# Editing a nanobody against a Sphingobium acyl carrier protein

The target is an acyl carrier protein from Sphingobium: MARGGDIGMADVAALFADVFGIPAETVESATSADDVGTWDSMGHLVLIQTIEERFRITLEMNEMFEIVDAGSALTVLQRHGASGHA

The starting binder is a 126-residue nanobody (VHH): EVQLLESGGGLVQAGDSLRLSCAASGRTSSINAMGWFRQAPGKEREFVAAILLKLGITYYADSVKGRFTISRDNAKNTVYLQMNSLKPEDTAIYYCAARGSSGSGYFENEENLDYWGQGTQVTVSS

The two are predicted to dock like this:
């Protein structure tokens, strides 16, 4: 469980496991739709929705386009975590 | 190494349609997104549209939404920009650009794009 900008790859791996049905331990920074068969257009929408719900953030359209692998997902999450404090 | 070659530019009248093509060659598995920028005389180059090559997800600048459509033909390693209801304000050199497979970040930020075409002129007369 991440708190206050302590979001890490473990959080992304858990997210990918829940959304794509893959083992969290197989997730690496480079893990992408090329590696994950359930990551198609529908899977991408589910990933985005899950990120917004789980982390209580709203993603911009260019951020949804930026997310192409686990590493870029982490970058986007960390950006919002850093900006999420009052 | 990836090479991008634009084609399809030309002179048209306001209200006309035009389709641009950008053919990618070389190590095309090394890119994850392609798209278009344009530069009018005396202005900064601006983002037009982009597509994720694997997923087919598209993104457009507000100024072209509803008029332009980006699409891809993965068998030909080519993306297209269908430009409808053209206006004189659309007059520009249109550049194809691509983001590398290990790259991320906003497509509209030119610093994130590894490959650029030479550009094709589109001129819209009133």
């Amino acid at each position: 469980m991440a708190r206050g900008g302590d979001i890490g790859m473990a959080d992304v791996a858990a997210l990918f496991a829940d959304v794509f049905g893959i083992p969290a331990e197989t997730v690496e920074s480079a893990t992408s739709a090329d590696d994950v068969g359930t990551w198609d257009s529908m899977g991408h929408l589910v990933l985005i929705q899950t990120i917004e719900e789980r982390f209580r953030i709203t993603l911009e359209m260019n951020e949804m386009f930026e997310i192409v692998d686990a590493g870029s997902a982490l970058t986007v999450l960390q950006r919002h975590g850093a900006s999420g404090h009052a | 190494e990836v090479q991008l070659l634009e084609s399809g530019g030309g002179l048209v009248q306001a209200g006309d349609s035009l389709r641009l093509s950008c053919a990618a060659s070389g190590r095309t598995s090394s890119i994850n997104a392609m798209g278009w920028f344009r530069q009018a005389p005396g202005k900064e180059r601006e983002f037009v549209a982009a597509i994720l090559l694997k997923l087919g997800i598209t993104y457009y600048a507000d100024s072209v939404k509803g008029r332009f459509t980006i699409s891809r033909d993965n068998a030909k390693n080519t993306v297209y920009l269908q430009m409808n209801s053209l206006k004189p304000e659309d007059t520009a050199i249109y550049y194809c650009a691509a983001r590398g497979s290990s790259g991320s970040g906003y497509f509209e930020n030119e610093e994130n794009l590894d490959y650029w075409g030479q550009g094709t002129q589109v001129t819209v007369s009133s």

Residues are numbered sequentially along each chain, not by an antibody scheme. All structures and binding effects described here are computed, not measured.

The site on the target includes a loop region carrying Ala33, Asp34, Trp39 and Asp40, the helical residue His44, and a helical stretch from Met61 to Glu66. The target's Phe65 sits against the binder's Ala33 in CDR1, Ala50, Leu52 and Tyr59 in CDR2, and Phe107 in CDR3. Other CDR2 residues reach the loop and His44, while CDR3 also meets the target's Asn62, Glu63 and Glu66.

Each mutant is made from, and compared with, the best design so far, called the template. Edits always refer to the binder.

## Mutant 1: Y106F and F107W

Note that Y106F and F107W together are predicted to improve affinity for the target. In CDR3, Phe106 keeps the tyrosine's contacts with the target's Asn62, Glu63 and Glu66 and also reaches Arg79. Trp107 lies against the target's Phe65, as Phe107 does before the edit, and the binder's Leu52 gains contact with the target's Val68.

Shedding a hydroxyl may make position 106 easier to bury, and the broader indole may cover Phe65 better, but neither edit can be credited alone. Both enter the template.

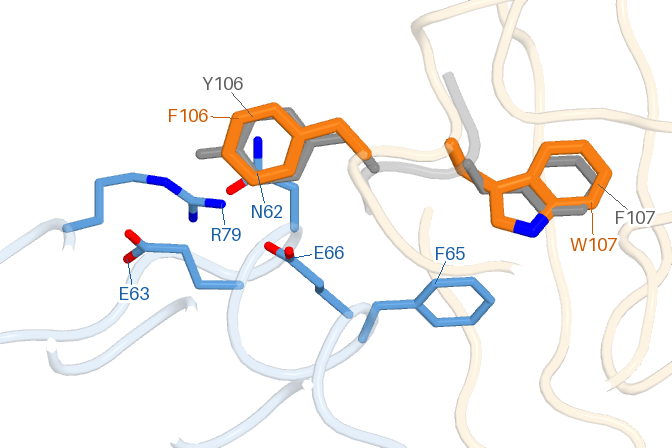
Y106F and F107W beside the target's Asn62, Glu63, Phe65, Glu66 and Arg79, with old side chains gray, new ones orange and target residues blue. These views use one predicted model apiece and draw its polar contacts as dashes; the text goes by what most predictions agree on, which may be fewer bonds.

## Mutant 2: L52P

L52P is expected to weaken the complex greatly. The template's Leu52, in CDR2, rests on the target's Phe65 and Val68, whereas the mutant has no reliable binding pose. Proline shortens a hydrophobic side chain and constrains the backbone, and either could unsettle the loop. Leu52 stays.

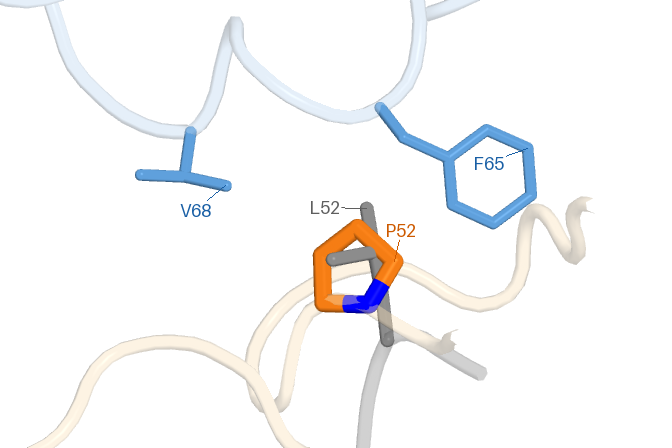
L52P with the target's Phe65 and Val68.

## Mutant 3: Y59F and F106W

Applied to this binder, Y59F and F106W are predicted to be highly detrimental to binding. In the template, CDR2's Tyr59 contacts the target's Met61, Asn62 and Phe65, and Phe106 lies along Asn62, Glu63, Glu66 and Arg79. With one ring stripped of its hydroxyl and the other enlarged, the binder cannot be placed with confidence. This mutant cannot separate the two effects, and both edits are dropped.

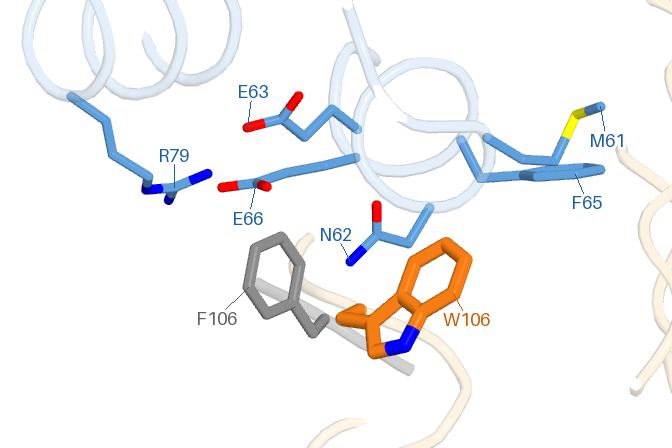
F106W near the target's Met61, Asn62, Glu63, Phe65, Glu66 and Arg79.

## Mutant 4: L55F

For L55F, the prediction is a large loss of affinity. The template's Leu55, in CDR2, nestles among the target's Ala33, Trp39, Asp40 and His44. Phenylalanine is also hydrophobic, yet no dependable pose emerges. A rigid, flat ring may not fit a space that suits branched leucine, so hydrophobicity alone seems insufficient. The template is unchanged.

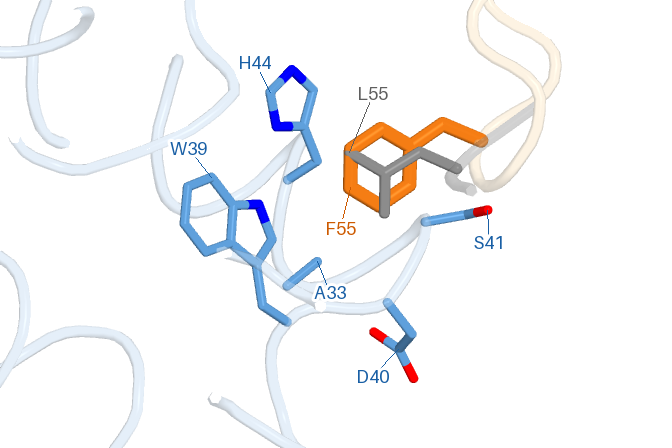
L55F among the target's Ala33, Trp39, Asp40, Ser41 and His44.

## Mutant 5: G105K

G105K is expected to make the complex much weaker. Gly105 in CDR3 only grazes the target's Glu66. A lysine could in principle pair with that acid, but the mutant's placement is uncertain. Glycine may permit a backbone shape or close approach that a side chain prevents. It remains in the template.

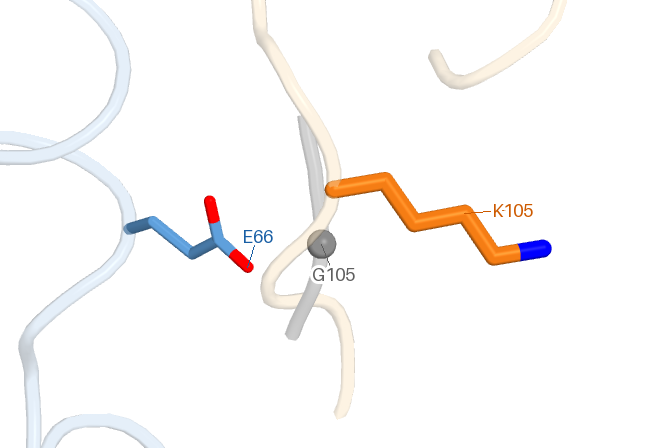
G105K beside the target's Glu66.

## Mutant 6: Y59L

In this binder, Y59L is predicted to benefit binding. Leu59 contacts the same target residues as the tyrosine: Met61, Asn62 and Phe65. Nearby, the binder's Glu108 now packs against the target's Asn62 as well as hydrogen bonding to it. Leucine's shape may suit the nonpolar Met61 and Phe65 while letting CDR3 settle closer. The template takes on Y59L.

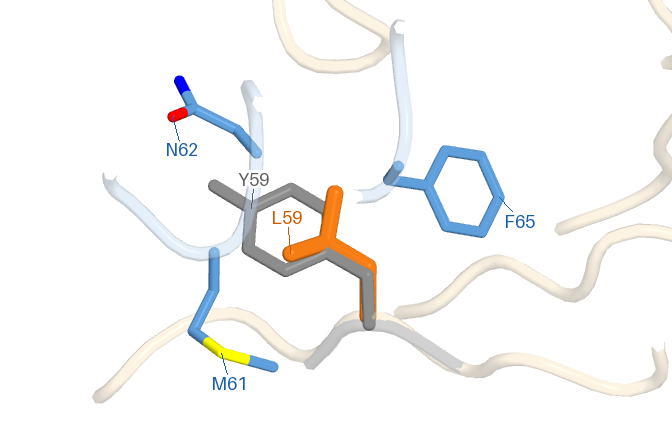
Y59L against the target's Met61, Asn62 and Phe65.

## Mutant 7: L52F and F106D

Note that L52F with F106D is predicted to reduce affinity sharply. The template's Leu52 touches the target's Phe65 and Val68, and its Phe106 covers Asn62, Glu63, Glu66 and Arg79. The mutant yields no trustworthy pose. A ring at 52 could crowd the interface, while aspartate at 106 replaces a packing surface with a negative charge near the target's glutamates. Either could be responsible, and neither is kept.

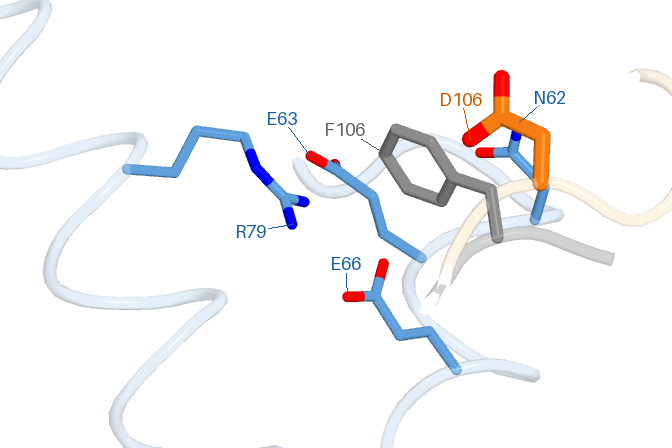
F106D near the target's Asn62, Glu63, Glu66 and Arg79.

## Mutant 8: T58W

T58W is expected to weaken the complex. Thr58 in CDR2 merely brushes the target's Met61 and Phe65, and the far larger tryptophan does no more. The added bulk brings no new packing, although the contacts do not explain why it does harm. Thr58 is retained.

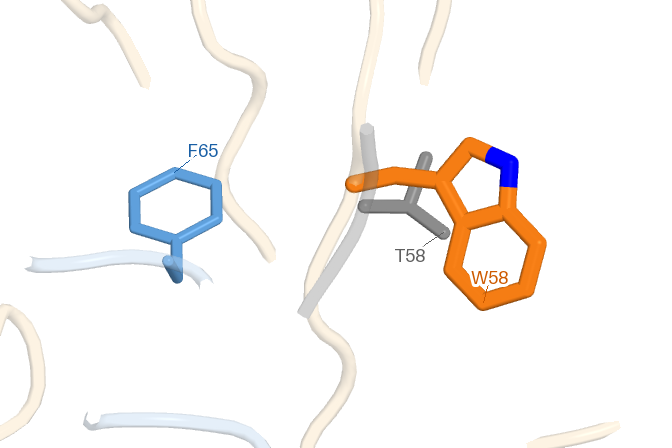
T58W with the target's Phe65.

## Mutant 9: L59F

Applied to the template, L59F is predicted to be very damaging to binding. Phe59 still meets the target's Met61, Asn62 and Phe65, but the binder's Glu108 loses its packing against Asn62. The ring may hinder that close approach. This is at best a partial explanation, since the earlier tyrosine designs also lack that packing. The result does suggest that Phe59 contributes to the loss in mutant 3. Leu59 stays.

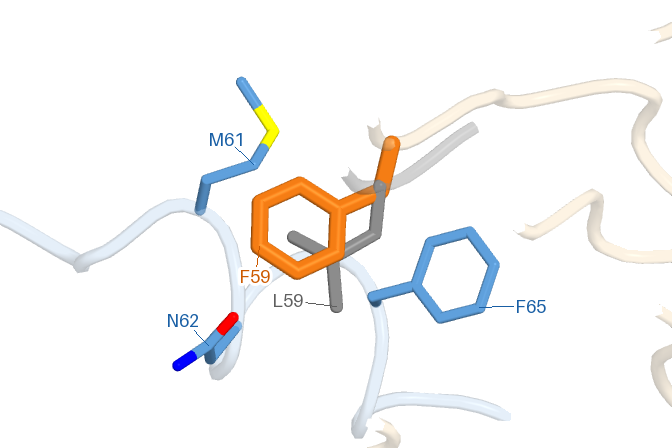
L59F against the target's Met61, Asn62 and Phe65.

## Mutant 10: K54R and G105N

For K54R with G105N, predicted affinity falls steeply. The template's Lys54, in CDR2, lies against the target's Ala33 and forms a salt bridge with Asp34, while Gly105 skims Glu66. The mutant has no well-defined pose. Arginine preserves the charge, and mutant 5 makes the loss of glycine a plausible cause, but the effects are not isolated. Both edits are discarded.

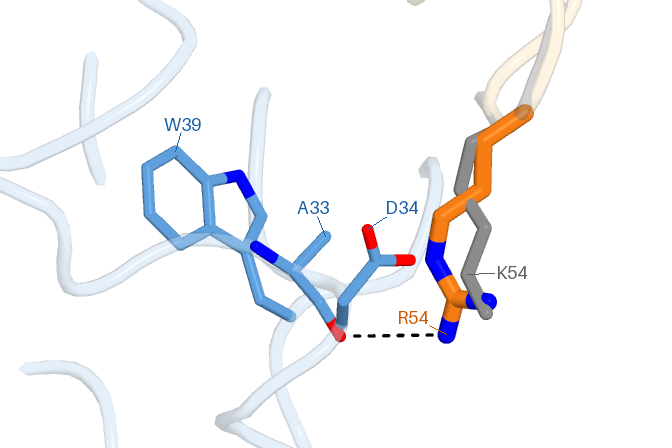
K54R near the target's Ala33, Asp34 and Trp39.

## Mutant 11: E108L

E108L is expected to destabilize the complex severely. Glu108 in CDR3 both packs against and hydrogen bonds to the target's Asn62. Leucine's side chain cannot make that bond, and no credible pose is found. The polar contact probably helps to position CDR3, and the template keeps it.

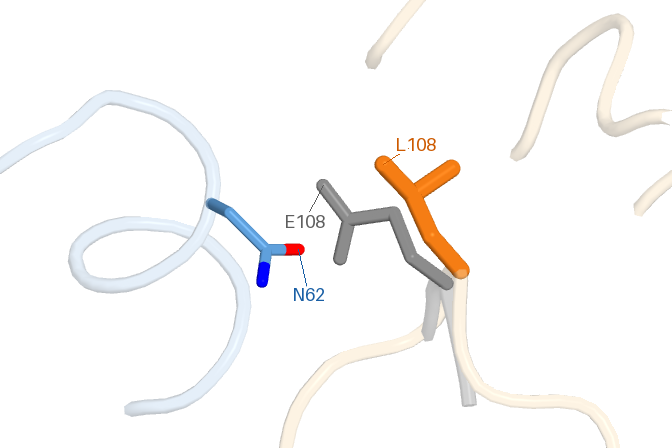
E108L beside the target's Asn62.

## Mutant 12: L59V

In this template, L59V is predicted to impair binding heavily. Leu59 spans the target's Met61, Asn62 and Phe65, but with valine the binder's position becomes uncertain. Valine is shorter and branches next to the backbone, so it may fall short of that surface. Taken with mutant 9, this points to a need for a particular shape. Leu59 remains.

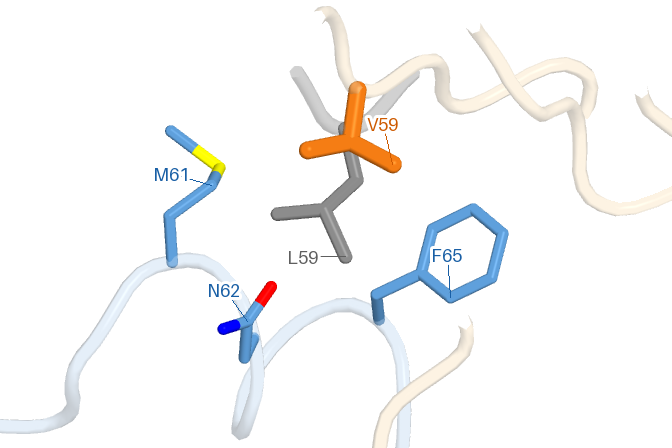
L59V with the target's Met61, Asn62 and Phe65.

## Mutant 13: I57R and G105Y

Note that I57R and G105Y together bring a large predicted drop in affinity. In the template, CDR2's Ile57 leans on the target's His44, and Gly105 lightly touches Glu66. The mutant cannot be docked reliably. Arginine puts a long, charged chain at a packing position, and tyrosine again replaces the glycine. The blame cannot be divided, and neither edit is carried forward.

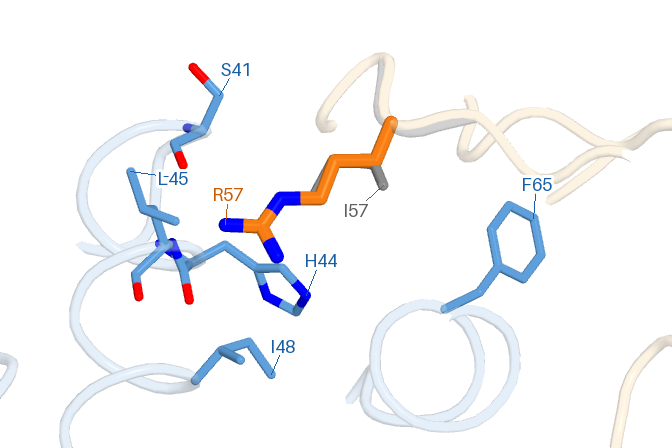
I57R, laid onto the earlier design's pose, near the target's Ser41, His44, Leu45, Ile48 and Phe65.

## Mutant 14: K54Y

K54Y is expected to loosen the complex. Lys54 contacts the target's Ala33 and pairs its charge with Asp34. Tyr54 packs against both residues but cannot form the salt bridge. Ring contact appears to be a poor substitute for a flexible, positive side chain beside this acidic loop. Lys54 is kept.

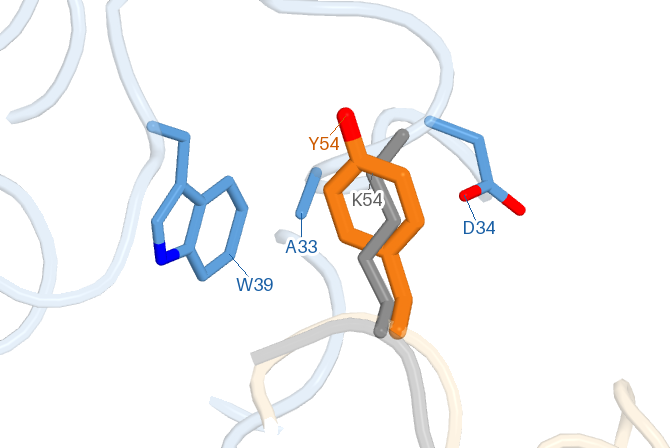
K54Y near the target's Ala33, Asp34 and Trp39.

## Mutant 15: S101K

Applied to this binder, S101K is predicted to be beneficial for binding. Ser101 in CDR3 has no consistent contact with the target, whereas Lys101 reaches its Asp34 and forms a salt bridge. The binder's Lys54 gives up its own bridge to that residue, so the pairing changes hands. It may have better geometry from CDR3, or help to anchor that loop. S101K joins the template.

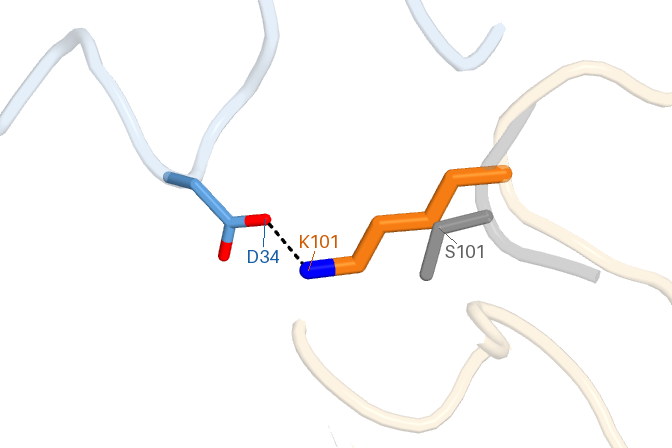
S101K with the target's Asp34.

## Mutant 16: K54N

For K54N, the prediction is weaker affinity. Even without its salt bridge, Lys54 packs against the target's Ala33, while the shorter asparagine only grazes Ala33 and Asp34. Lysine's long carbon chain probably contributes, and its charge may still help near the acidic loop. The template retains Lys54.

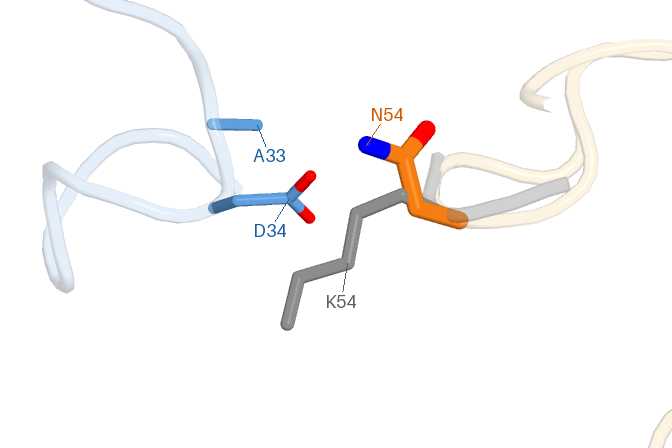
K54N beside the target's Ala33 and Asp34.

## Mutant 17: N109D

N109D is expected to leave the complex about as stable as before. Neither asparagine nor aspartate at this CDR3 position makes lasting contact with the target, which may be why the added charge matters little. The template keeps Asn109.

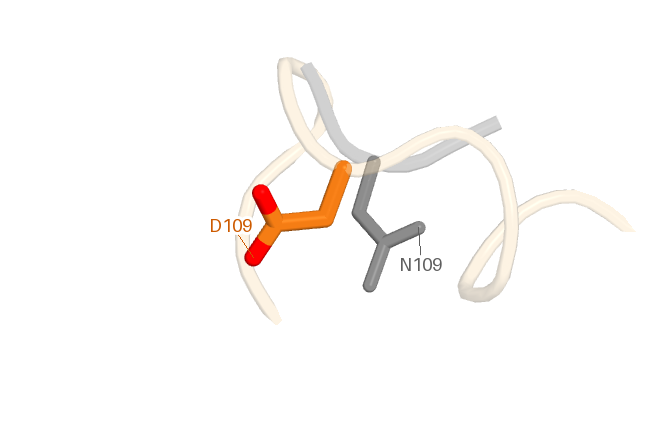
N109D, with no target residue close enough to be drawn.

## Mutant 18: L52G

In this binder, L52G is predicted to be detrimental to binding. Leu52 packs against the target's Phe65 and Val68, whereas glycine scarcely reaches Phe65. Other contacts appear: the binder's Lys54 regains its bridge to the target's Asp34, Leu55 makes a backbone hydrogen bond with the target's Ser41, and Ile57 meets the target's Phe65. These apparently fail to make up for the missing hydrophobic side chain, so Leu52 stays.

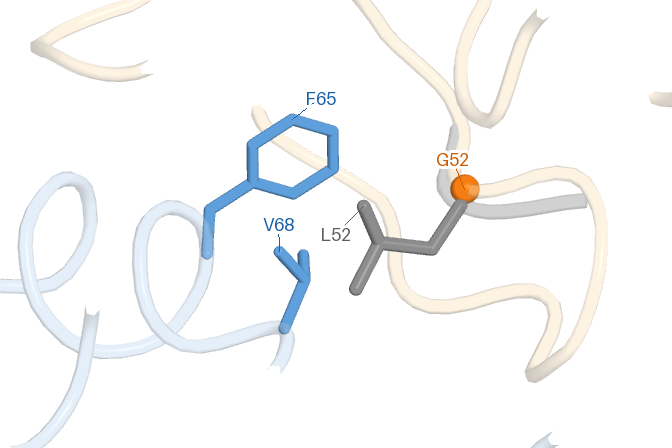
L52G with the target's Phe65 and Val68.

## The final design

The best design is mutant 15, which carries Y59L, S101K, Y106F and F107W. It is predicted to bind far better than the starting nanobody, and its interface is modelled with confidence.

Its sequence is: EVQLLESGGGLVQAGDSLRLSCAASGRTSSINAMGWFRQAPGKEREFVAAILLKLGITLYADSVKGRFTISRDNAKNTVYLQMNSLKPEDTAIYYCAARGKSGSGFWENEENLDYWGQGTQVTVSS

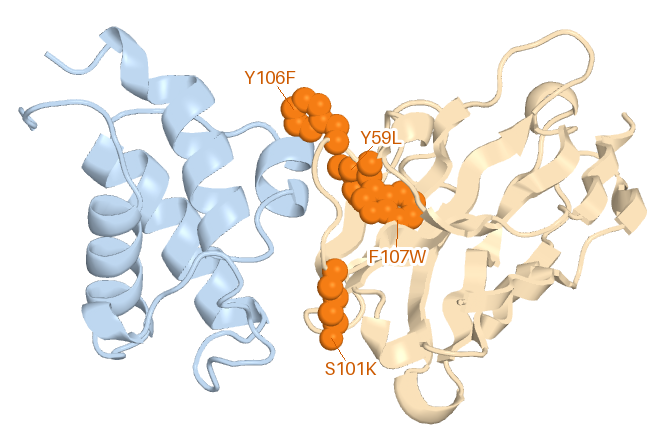
The whole final complex, with the target pale blue, the binder pale orange and side chains that differ from the start as orange spheres.

## What this target wants from a binder

The predictions favor a closely fitted hydrophobic surface around the target's Phe65, supplied by the binder's Ala50, Leu52, Leu59 and Trp107. Leucine is the preferred residue among those tried at 52 and 59, and also at 55, which joins Ile57 against the target's His44. Phenylalanine at 106 covers the target's Asn62, Glu63 and Glu66, though its benefit is seen only together with Trp107.

Among polar residues, the predictions favor lysine at 101 to pair with the target's Asp34, lysine at 54 to lie against its Ala33, and glutamate at 108 to hydrogen bond with its Asn62.

They argue against phenylalanine at 55 or 59, valine at 59, proline or glycine at 52, tyrosine or asparagine at 54, tryptophan at 58 and leucine at 108. Position 105 is best left as glycine, since every mutant replacing it fares far worse, although only lysine is tested there alone.